The starting design was a 75-residue minibinder that lay with two of its strands against a NusA-like transcription termination signal-binding factor from a Candidatus Woesearchaeota archaeon. All structures here were computed, and every effect on binding is a prediction drawn from them, not a measurement.

Target sequence: MVIKLNADTIFQMRLFRDITYVSCTDCFQVNNTLIFVTKKGDVGKAIGPQGRNIKTLRDKTNKNIKILEQSADCCSLIKNYLFPIKPKNCELVDQDGRQTAQIEFNSSRERRYLLDNQQRGLKELKEIVARYYSAVKDIRIL

Starting binder: GEEDEEYEDLLAGGLAVSAEKDSLTVTVKGKSKTFSLVPPFDVLFLEIKKWVKDPDITVSQDDDGDIVIKSDINN

The predicted pose of the binder on its target:
């Protein structure tokens, strides 16, 4: 795991605290998505009523905003990323110390969340998972 | 609290950071310290490096002057 501290990162963490009244535990960017990680139980407070805090963060940063609840394990983190979509299944398949996360959705419409726009969501999710879980080498959508 | 430390020990990499107006809080393996953001980044870097004395954690400064905290903790 690598944390890089600079003027932008510190500004973004300050802004998050000022708008949400919740401290993040990590902040990083993937393409044009700014990701704030929160402790368990804080994600609802951070989003705010009807998503007001996300809207304010988006307006002030001009970036997509993702608020992600931290988790003890990879599949729980993936489920947190997909919220409010609830996948049918997520499991790790281990082969010689190489792990693949396998995600099954309830419908083709839900799969589009990760697969649309040249797999933008899947690429983003892969970067998030790689940041926290070094043993997980791939993510497959069943 | 102890439950907070246990929960953060389960977080991959054992690292967390947060910032307010004039302070930065760094957490390593459930232990936290708050640093002043008023001094220049070179001073902040040295203060963080002095505080983090864990063989699994590397604190460095890159070519742009950014502070890089790397965890080798498997999770």
């Amino acid at each position: 795991m690598v944390i890089k501290l600079n003027a932008d990162t510190i500004f973004q963490m300050r802004l998050f605290r000022d708008i949400t009244y919740v401290s993040c535990t990590d902040c990083f960017q993937v393409n044009n998505t700014l990701i704030f990680v929160t402790k368990k139980g804080d994600v609802g407070k951070a989003i705010g009523p009807q998503g007001r805090n996300i809207k304010t963060l988006r307006d002030k940063t001009n970036k997509n905003i993702k608020i992600l609840e931290q988790s003890a394990d990879c599949c729980s983190l993936i489920k947190n990323y997909l919220f409010p979509i609830k996948p049918k299944n997520c499991e790790l398949v281990d082969q010689d110390g190489r792990q693949t996360a396998q995600i099954e959705f309830n419908s083709s419409r839900e799969r589009r969340y990760l697969l649309d726009n040249q797999q933008r969501g899947l690429k983003e999710l892969k970067e998030i998972v790689a940041r926290y879980y070094s043993a997980v080498k791939d993510i497959r959508i069943l | 609290g102890e439950e907070d430390e246990e929960y953060e020990d389960l977080l991959a990499g054992g690292l967390a950071v947060s910032a307010e107006k004039d302070s930065l809080t760094v957490t390593v393996k459930g232990k936290s310290k708050t640093f002043s953001l008023v001094p220049p980044f070179d001073v902040l870097f040295l203060e963080i490096k002095k505080w983090v004395k864990d063989p699994d954690i590397t604190v460095s400064q890159d070519d742009d002057g950014d502070i890089v905290i790397k965890s080798d903790i498997n999770n």

The binder's fifth strand paired with the backbone of target Met1, Ile3 and Leu5. Its first strand covered target Met1, Ile3, Leu5 and Met13 and ran on toward target Arg14 and Arg17, while an N-terminal loop reached target Lys39, Gln70, Tyr132 and Tyr133.

The first step changed binder Leu37, which rested on target Ile10, to Val, and Asn75, which grazed target Ser134, to Ile. By the model, the variant was far less likely to bind, and it was dropped. It could not be placed reliably, so contacts offer no explanation.

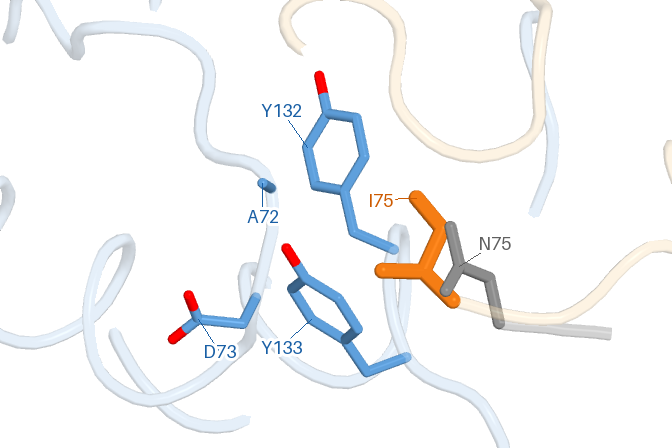
Asn75 to Ile near target Tyr132 and Tyr133, with the old side chain gray, the new one orange and target residues blue. These views use one predicted model apiece and draw its polar contacts as dashes; the discussion ignores those that don't recur across predictions.

Next, binder Ala12, against target Tyr132 and Tyr133, became Leu, and Ala16, against target Thr25, became Gly. This design was predicted to bind more tightly and became the current lead. Leu12 spanned target Met1, Gln70 and Tyr132, Gly16 made only light contact, and binder Asn74 gained a hydrogen bond to target Ser134. The larger leucine plausibly buried more surface, though neither substitution was tested alone.

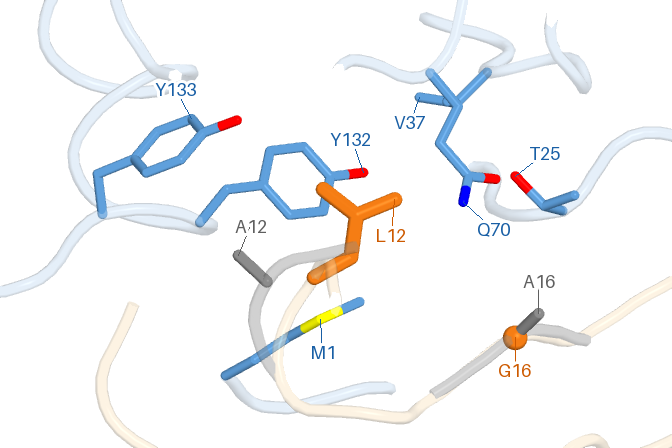
Ala12 to Leu and Ala16 to Gly, with target Met1, Thr25, Gln70 and Tyr132.

Val38 to Lys and Asp56 to Leu altered two binder loop residues that had no lasting contact with the target. Predicted binding was essentially unchanged, and the lead was kept. The new side chains also stayed clear of the target, which probably explains why their changes in charge mattered little.

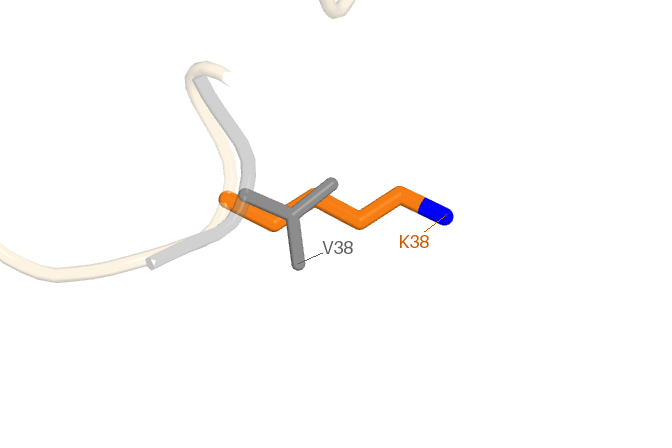
Val38 to Lys, with no target residue near enough to draw.

Binder Leu11, which brushed target Gln70, Ser71 and Ala72, was then changed to Pro, and Asn74, bonded to target Ser134, to Asp. The result was predicted to bind far more tightly and took over as the lead. Asp74 hydrogen-bonded to both the backbone and side chain of target Ser134. Pro11 touched little, but the neighboring Leu10 backbone gained a bond to target Gln70. Proline may have stiffened the loop while the carboxylate anchored the tail.

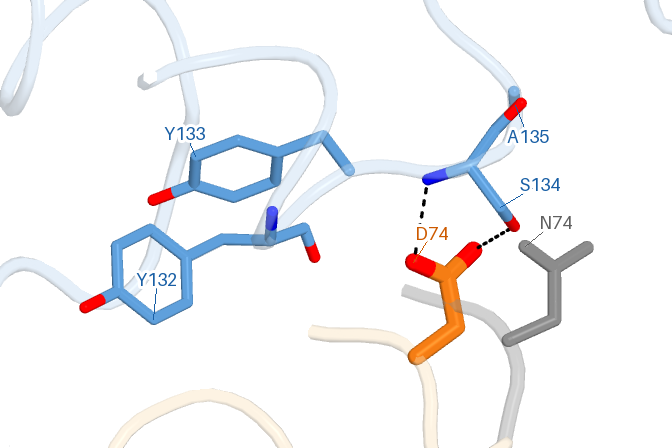
Asn74 to Asp beside target Tyr133, Ser134 and Ala135.

The following step took binder Leu15, lying on target Met1 and Ile3, to Ala, and Glu20, salt-bridged to target Arg17, to Thr. Weaker binding was predicted, so neither was retained. Ala15 scarcely reached its partners and the salt bridge disappeared. Lost hydrophobic packing is a likely cause, although the two effects were not separated.

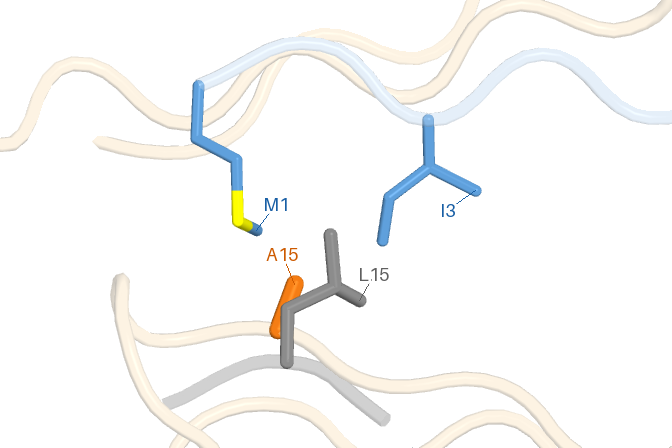
Leu15 to Ala beside target Met1 and Ile3.

In the binder's N-terminal loop, Asp9, against target Lys39, became Tyr, and Leu12, against target Gln70 and Tyr132, became Thr. The variant was predicted to bind much more weakly and was set aside. Tyr9 found no stable partner, Thr12 kept only target Tyr132, and binder Leu10 lost its backbone bond. The loop seems to have loosened around target Gln70.

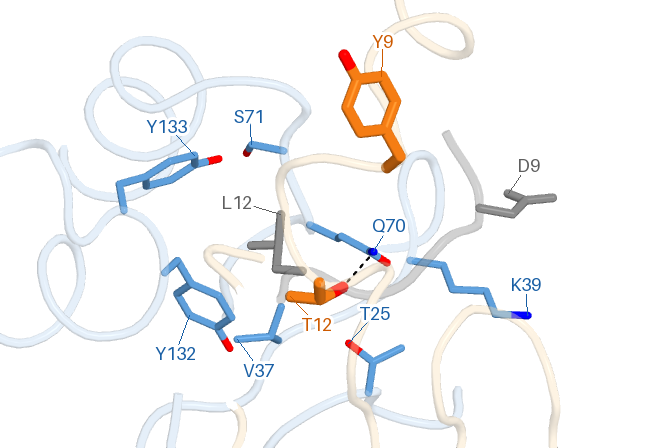
Leu12 to Thr and Asp9 to Tyr, with target Lys39, Gln70 and Tyr132.

Binder Tyr7, now resting on target Ala72, was changed to His, together with Asp62, salt-bridged to target Lys4, to Thr. The model made this design less likely to bind, and the lead stood. Neither new residue held a contact, and binder Asn75 lost a bond to the target Tyr132 backbone. A neutral threonine cannot form the ion pair, which may account for part of the loss.

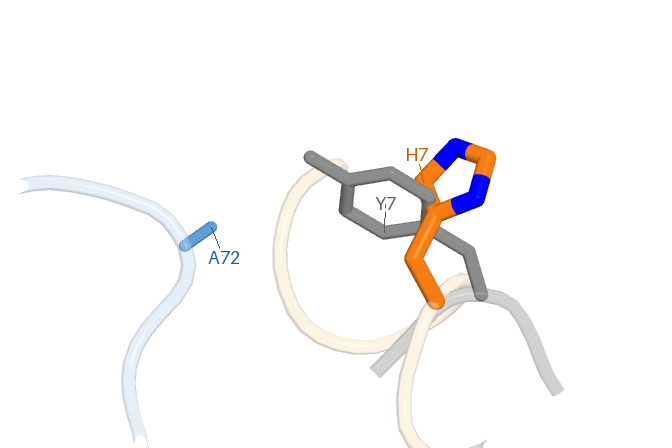
Tyr7 to His near target Ala72.

Another step changed binder Leu12, on target Gln70 and Tyr132, to Pro, and Asp74, bonded to target Ser134, to Lys. Predicted binding weakened sharply, and both were discarded. Pro12 met target Tyr133 instead, while Lys74 had no steady partner. Lysine cannot accept hydrogen bonds as aspartate does, and proline lacks leucine's reach, so both could have contributed.

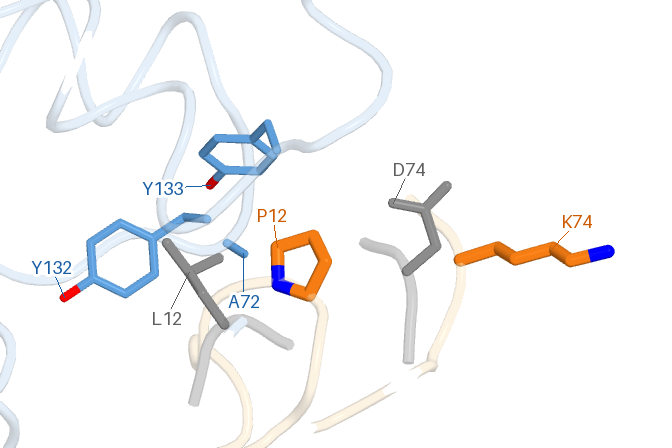
Leu12 to Pro and Asp74 to Lys near target Ala72, Tyr132 and Tyr133, with the old binder overlaid on the new pose.

Binder Val17, which sat against target Ile3 and Met13 and paired with the target Thr25 backbone, became His. Asn75, touching target Tyr132 and Tyr133, became Leu. The pair was rejected as far less likely to bind, by the model. No dependable complex emerged, but a polar ring would probably fit valine's hydrophobic site poorly.

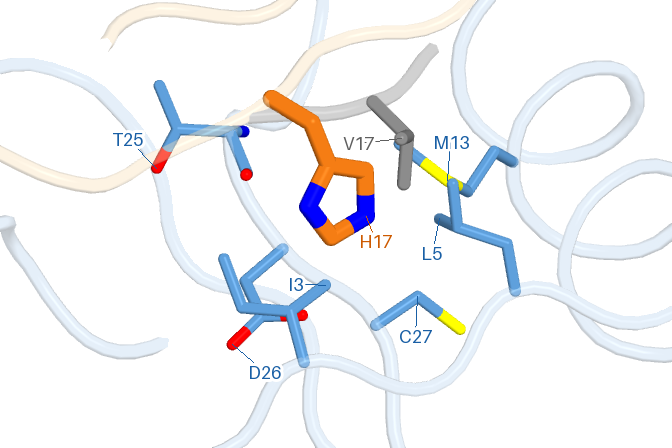
Val17 to His among target Ile3, Leu5, Met13 and Thr25.

On the binder's first strand, Gly16, just touching target Thr25, was changed to Thr, and Glu20, bonded to target Arg14 and Arg17, to Asn. Much weaker binding was predicted, leaving the lead in place. Thr16 packed against target Thr25 and Asn20 hydrogen-bonded to target Arg17, but binder Leu24 left target Leu5 and binder Asp74 lost its bond to the target backbone. The added bulk at position 16 may have shifted the fit.

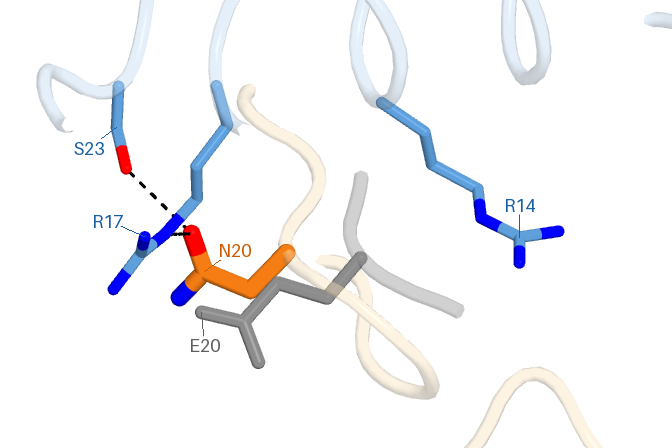
Glu20 to Asn with target Arg14, Arg17 and Ser23.

Binder Asp9, on target Lys39, then became His, and Asp66, hydrogen-bonded to target Asn6, became Glu. This variant was predicted to bind far more weakly and was not kept. Glu66 preserved its contacts and His9 bonded to target Lys40, but binder Leu10 and Leu12 let go of target Gln70, and binder Glu20 lost its salt bridge. A rearranged loop is one possible explanation.

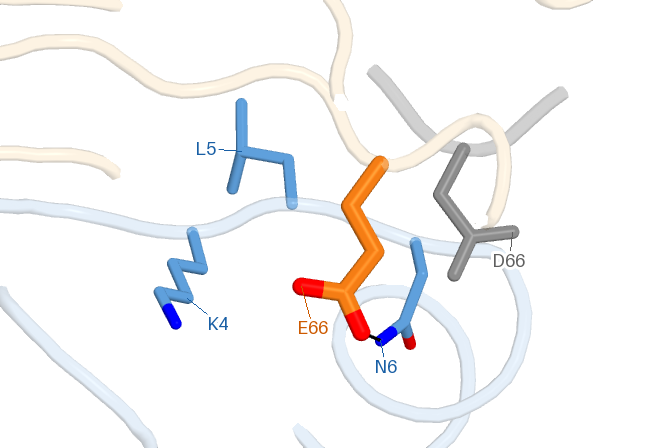
Asp66 to Glu beside target Lys4, Leu5 and Asn6.

Two binder leucines were changed together: Leu15, on target Met1 and Ile3, to His, and Leu24, on target Leu5, to Asn. Binding became far less likely in the model, and the lead was unchanged. The variant had no convincing placement, perhaps because polar groups now faced a hydrophobic surface.

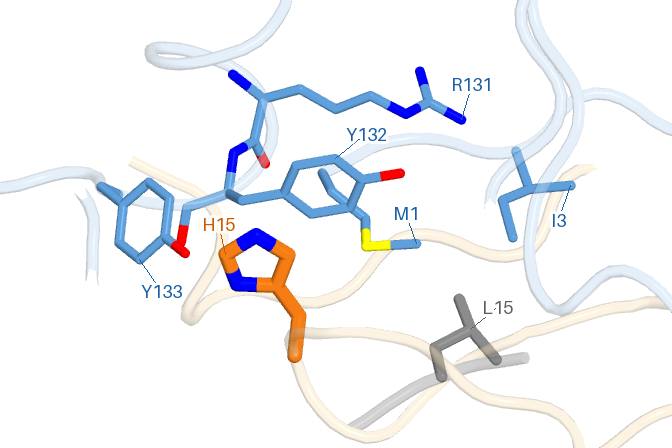
Leu15 to His near target Met1 and Ile3, with the variant overlaid on the earlier pose.

Binder Glu20, the partner of target Arg17, was shortened to Asp, and Asp74, at target Ser134, was returned to Asn. The design was predicted to bind more weakly and was dropped. Asp20 made no salt bridge, and Asn74 held target Ser134 only through its own backbone. This fits a useful role for Asp74 without isolating it.

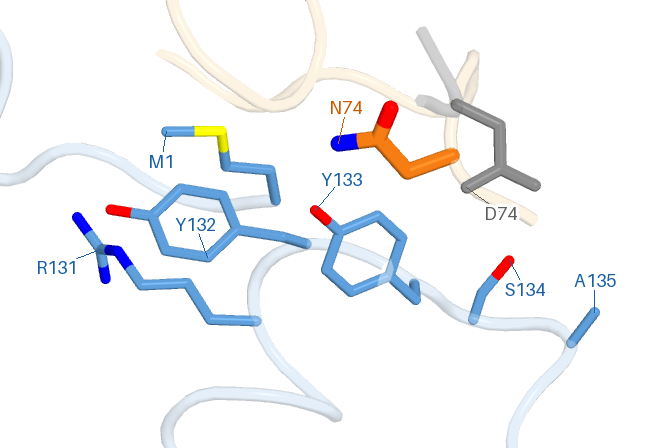
Asp74 to Asn near target Tyr132, Tyr133 and Ser134.

The next substitutions were binder Asp9, against target Lys39, to Pro, and Leu15, against target Met1 and Ile3, to Asp. By the model, binding was much less likely, so neither was carried forward. No reliable contacts could be assigned, though burying a carboxylate against methionine and isoleucine would be expected to be costly.

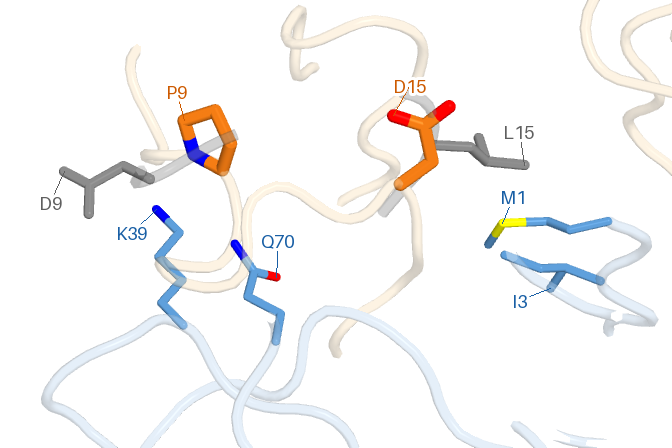
Leu15 to Asp and Asp9 to Pro near target Met1, Ile3, Lys39 and Gln70, overlaid on the earlier pose.

Binder Leu24 and Ile67 both packed against target Leu5, with Ile67 also pairing with its backbone. Changing Leu24 to Glu and Ile67 to Val gave a design far less likely to bind, by the model, and the lead held. Its position was uncertain, but a new charge and a shorter side chain would probably cover that leucine poorly.

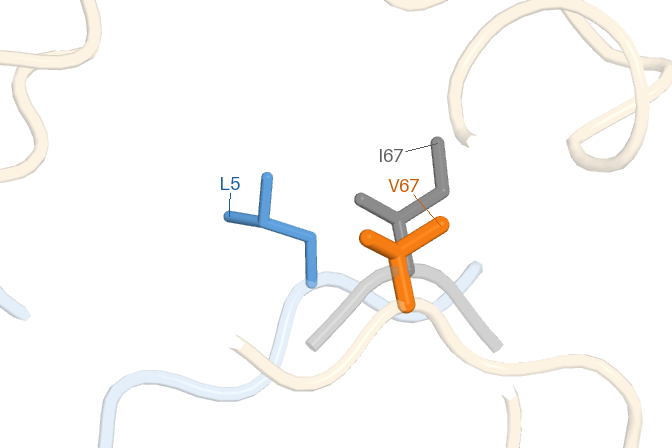
Ile67 to Val beside target Leu5.

Binder Tyr7, on target Ala72, became Ile, and Ile69, backbone-paired with target Ile3, became Asn. The modeled likelihood of binding fell steeply, and the variant was discarded. With no trustworthy complex the cause is uncertain, although asparagine favors strands less than isoleucine does and may have unsettled the pairing.

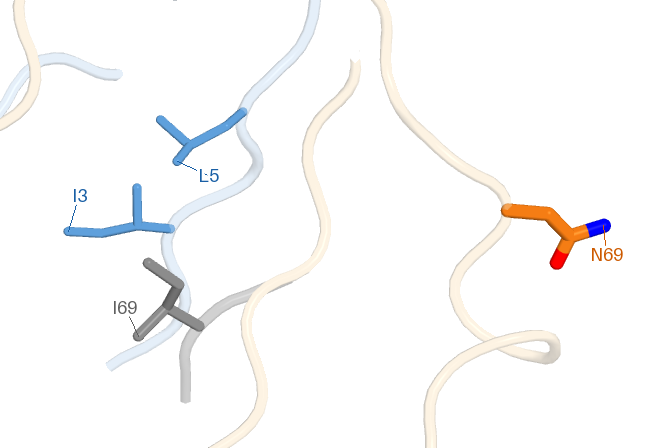
Ile69 to Asn near target Ile3 and Leu5, overlaid on the earlier pose.

Binder Glu20, bonded to target Arg14 and Arg17, was changed to Ala, and the helix residue Phe41, on target Leu5, Asn6 and Ile10, to Leu. Tighter binding was predicted, making this the current lead. Both new residues only skimmed the target, while binder Asp9 gained contacts with target Lys40 and Gln70. The local contacts do not explain the gain; smaller side chains may have let the binder settle differently. The salt bridge was evidently dispensable here.

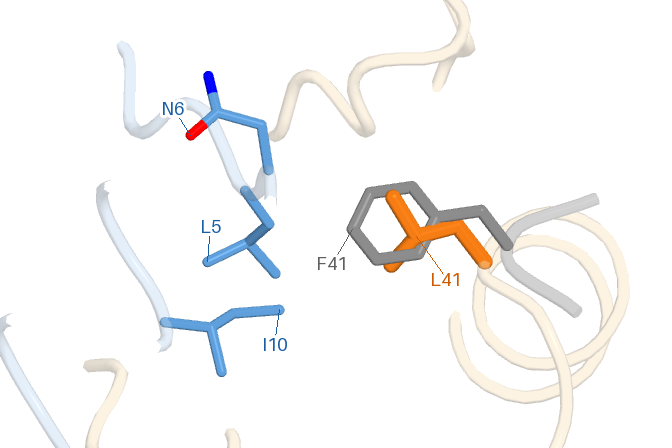
Phe41 to Leu with target Leu5, Asn6 and Ile10.

Binder Lys21, whose backbone bonded to target Arg14, then became Thr, and Asn75, at target Tyr132 and Tyr133, became Glu. The variant was predicted to bind much more weakly and was set aside. Thr21 kept the backbone bond, but Glu75 merely grazed target Ser134, and binder Asp9 lost its hold on target Lys40. Release of the tail may have contributed.

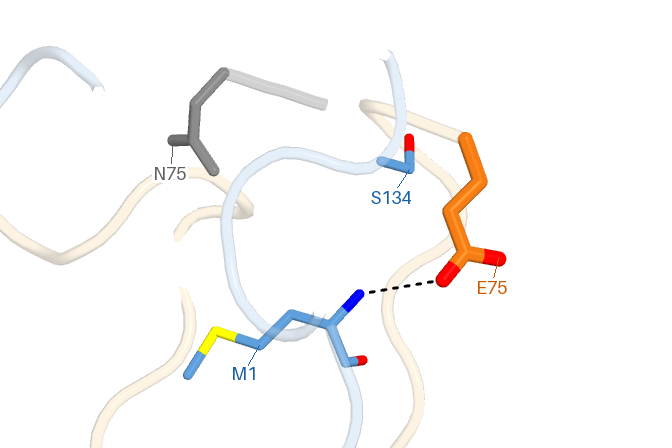
Asn75 to Glu near target Met1 and Ser134, with the old binder overlaid on the new pose.

Binder Val17, on target Ile3, Leu5 and Met13, was changed to Ile, and Ser71, backbone-paired with target Met1, to Leu. Far weaker binding was predicted, and the lead remained. Both positions kept their contacts, while binder Asp9 lost bonds to target Lys40 and Gln70. Extra bulk may have displaced the binder, but the local contacts do not show why.

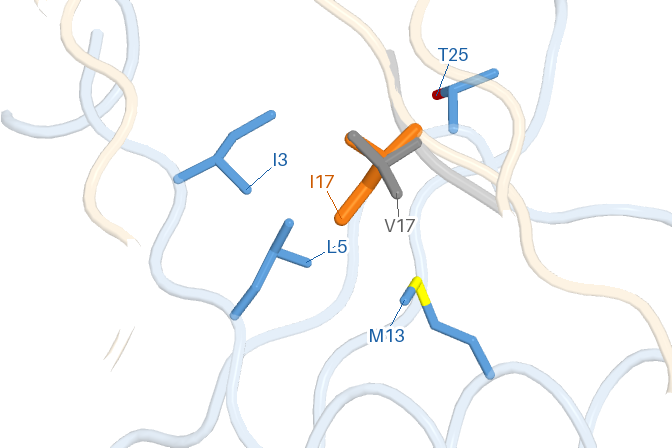
Val17 to Ile among target Ile3, Leu5, Met13 and Thr25.

The best design overall carried Leu11 to Pro, Ala12 to Leu, Ala16 to Gly, Glu20 to Ala, Phe41 to Leu and Asn74 to Asp. It was predicted to bind far more tightly than the start, with a confidently modeled interface.

Final binder: GEEDEEYEDLPLGGLGVSAAKDSLTVTVKGKSKTFSLVPPLDVLFLEIKKWVKDPDITVSQDDDGDIVIKSDIDN

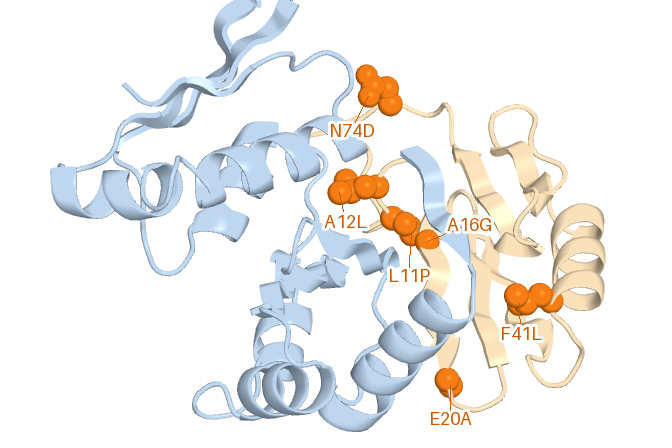
The final complex, with the target pale blue, the binder pale orange and side chains that differ from the start as orange spheres.

The predictions favor a binder that pairs its strand at positions 67, 69 and 71 with the target's N-terminal backbone, and covers target Met1, Ile3, Leu5, Ile10 and Met13 with closely fitted aliphatic side chains: binder Leu15, Val17, Leu24, Leu37 and Ile67. Around that core they favor a loop with Asp9, Pro11 and Leu12 near target Gln70, an acid at position 62 facing target Lys4, and Asp74 and Asn75 hydrogen-bonding to target Ser134 and Tyr132. Small residues suited binder positions 16 and 20, and leucine sufficed at 41.

The predictions disfavor polar or charged groups in the hydrophobic core, trimming its aliphatic side chains, adding bulk along the paired strands, and giving up the loop and tail contacts. Because substitutions always came in pairs, each single-position preference remains an inference.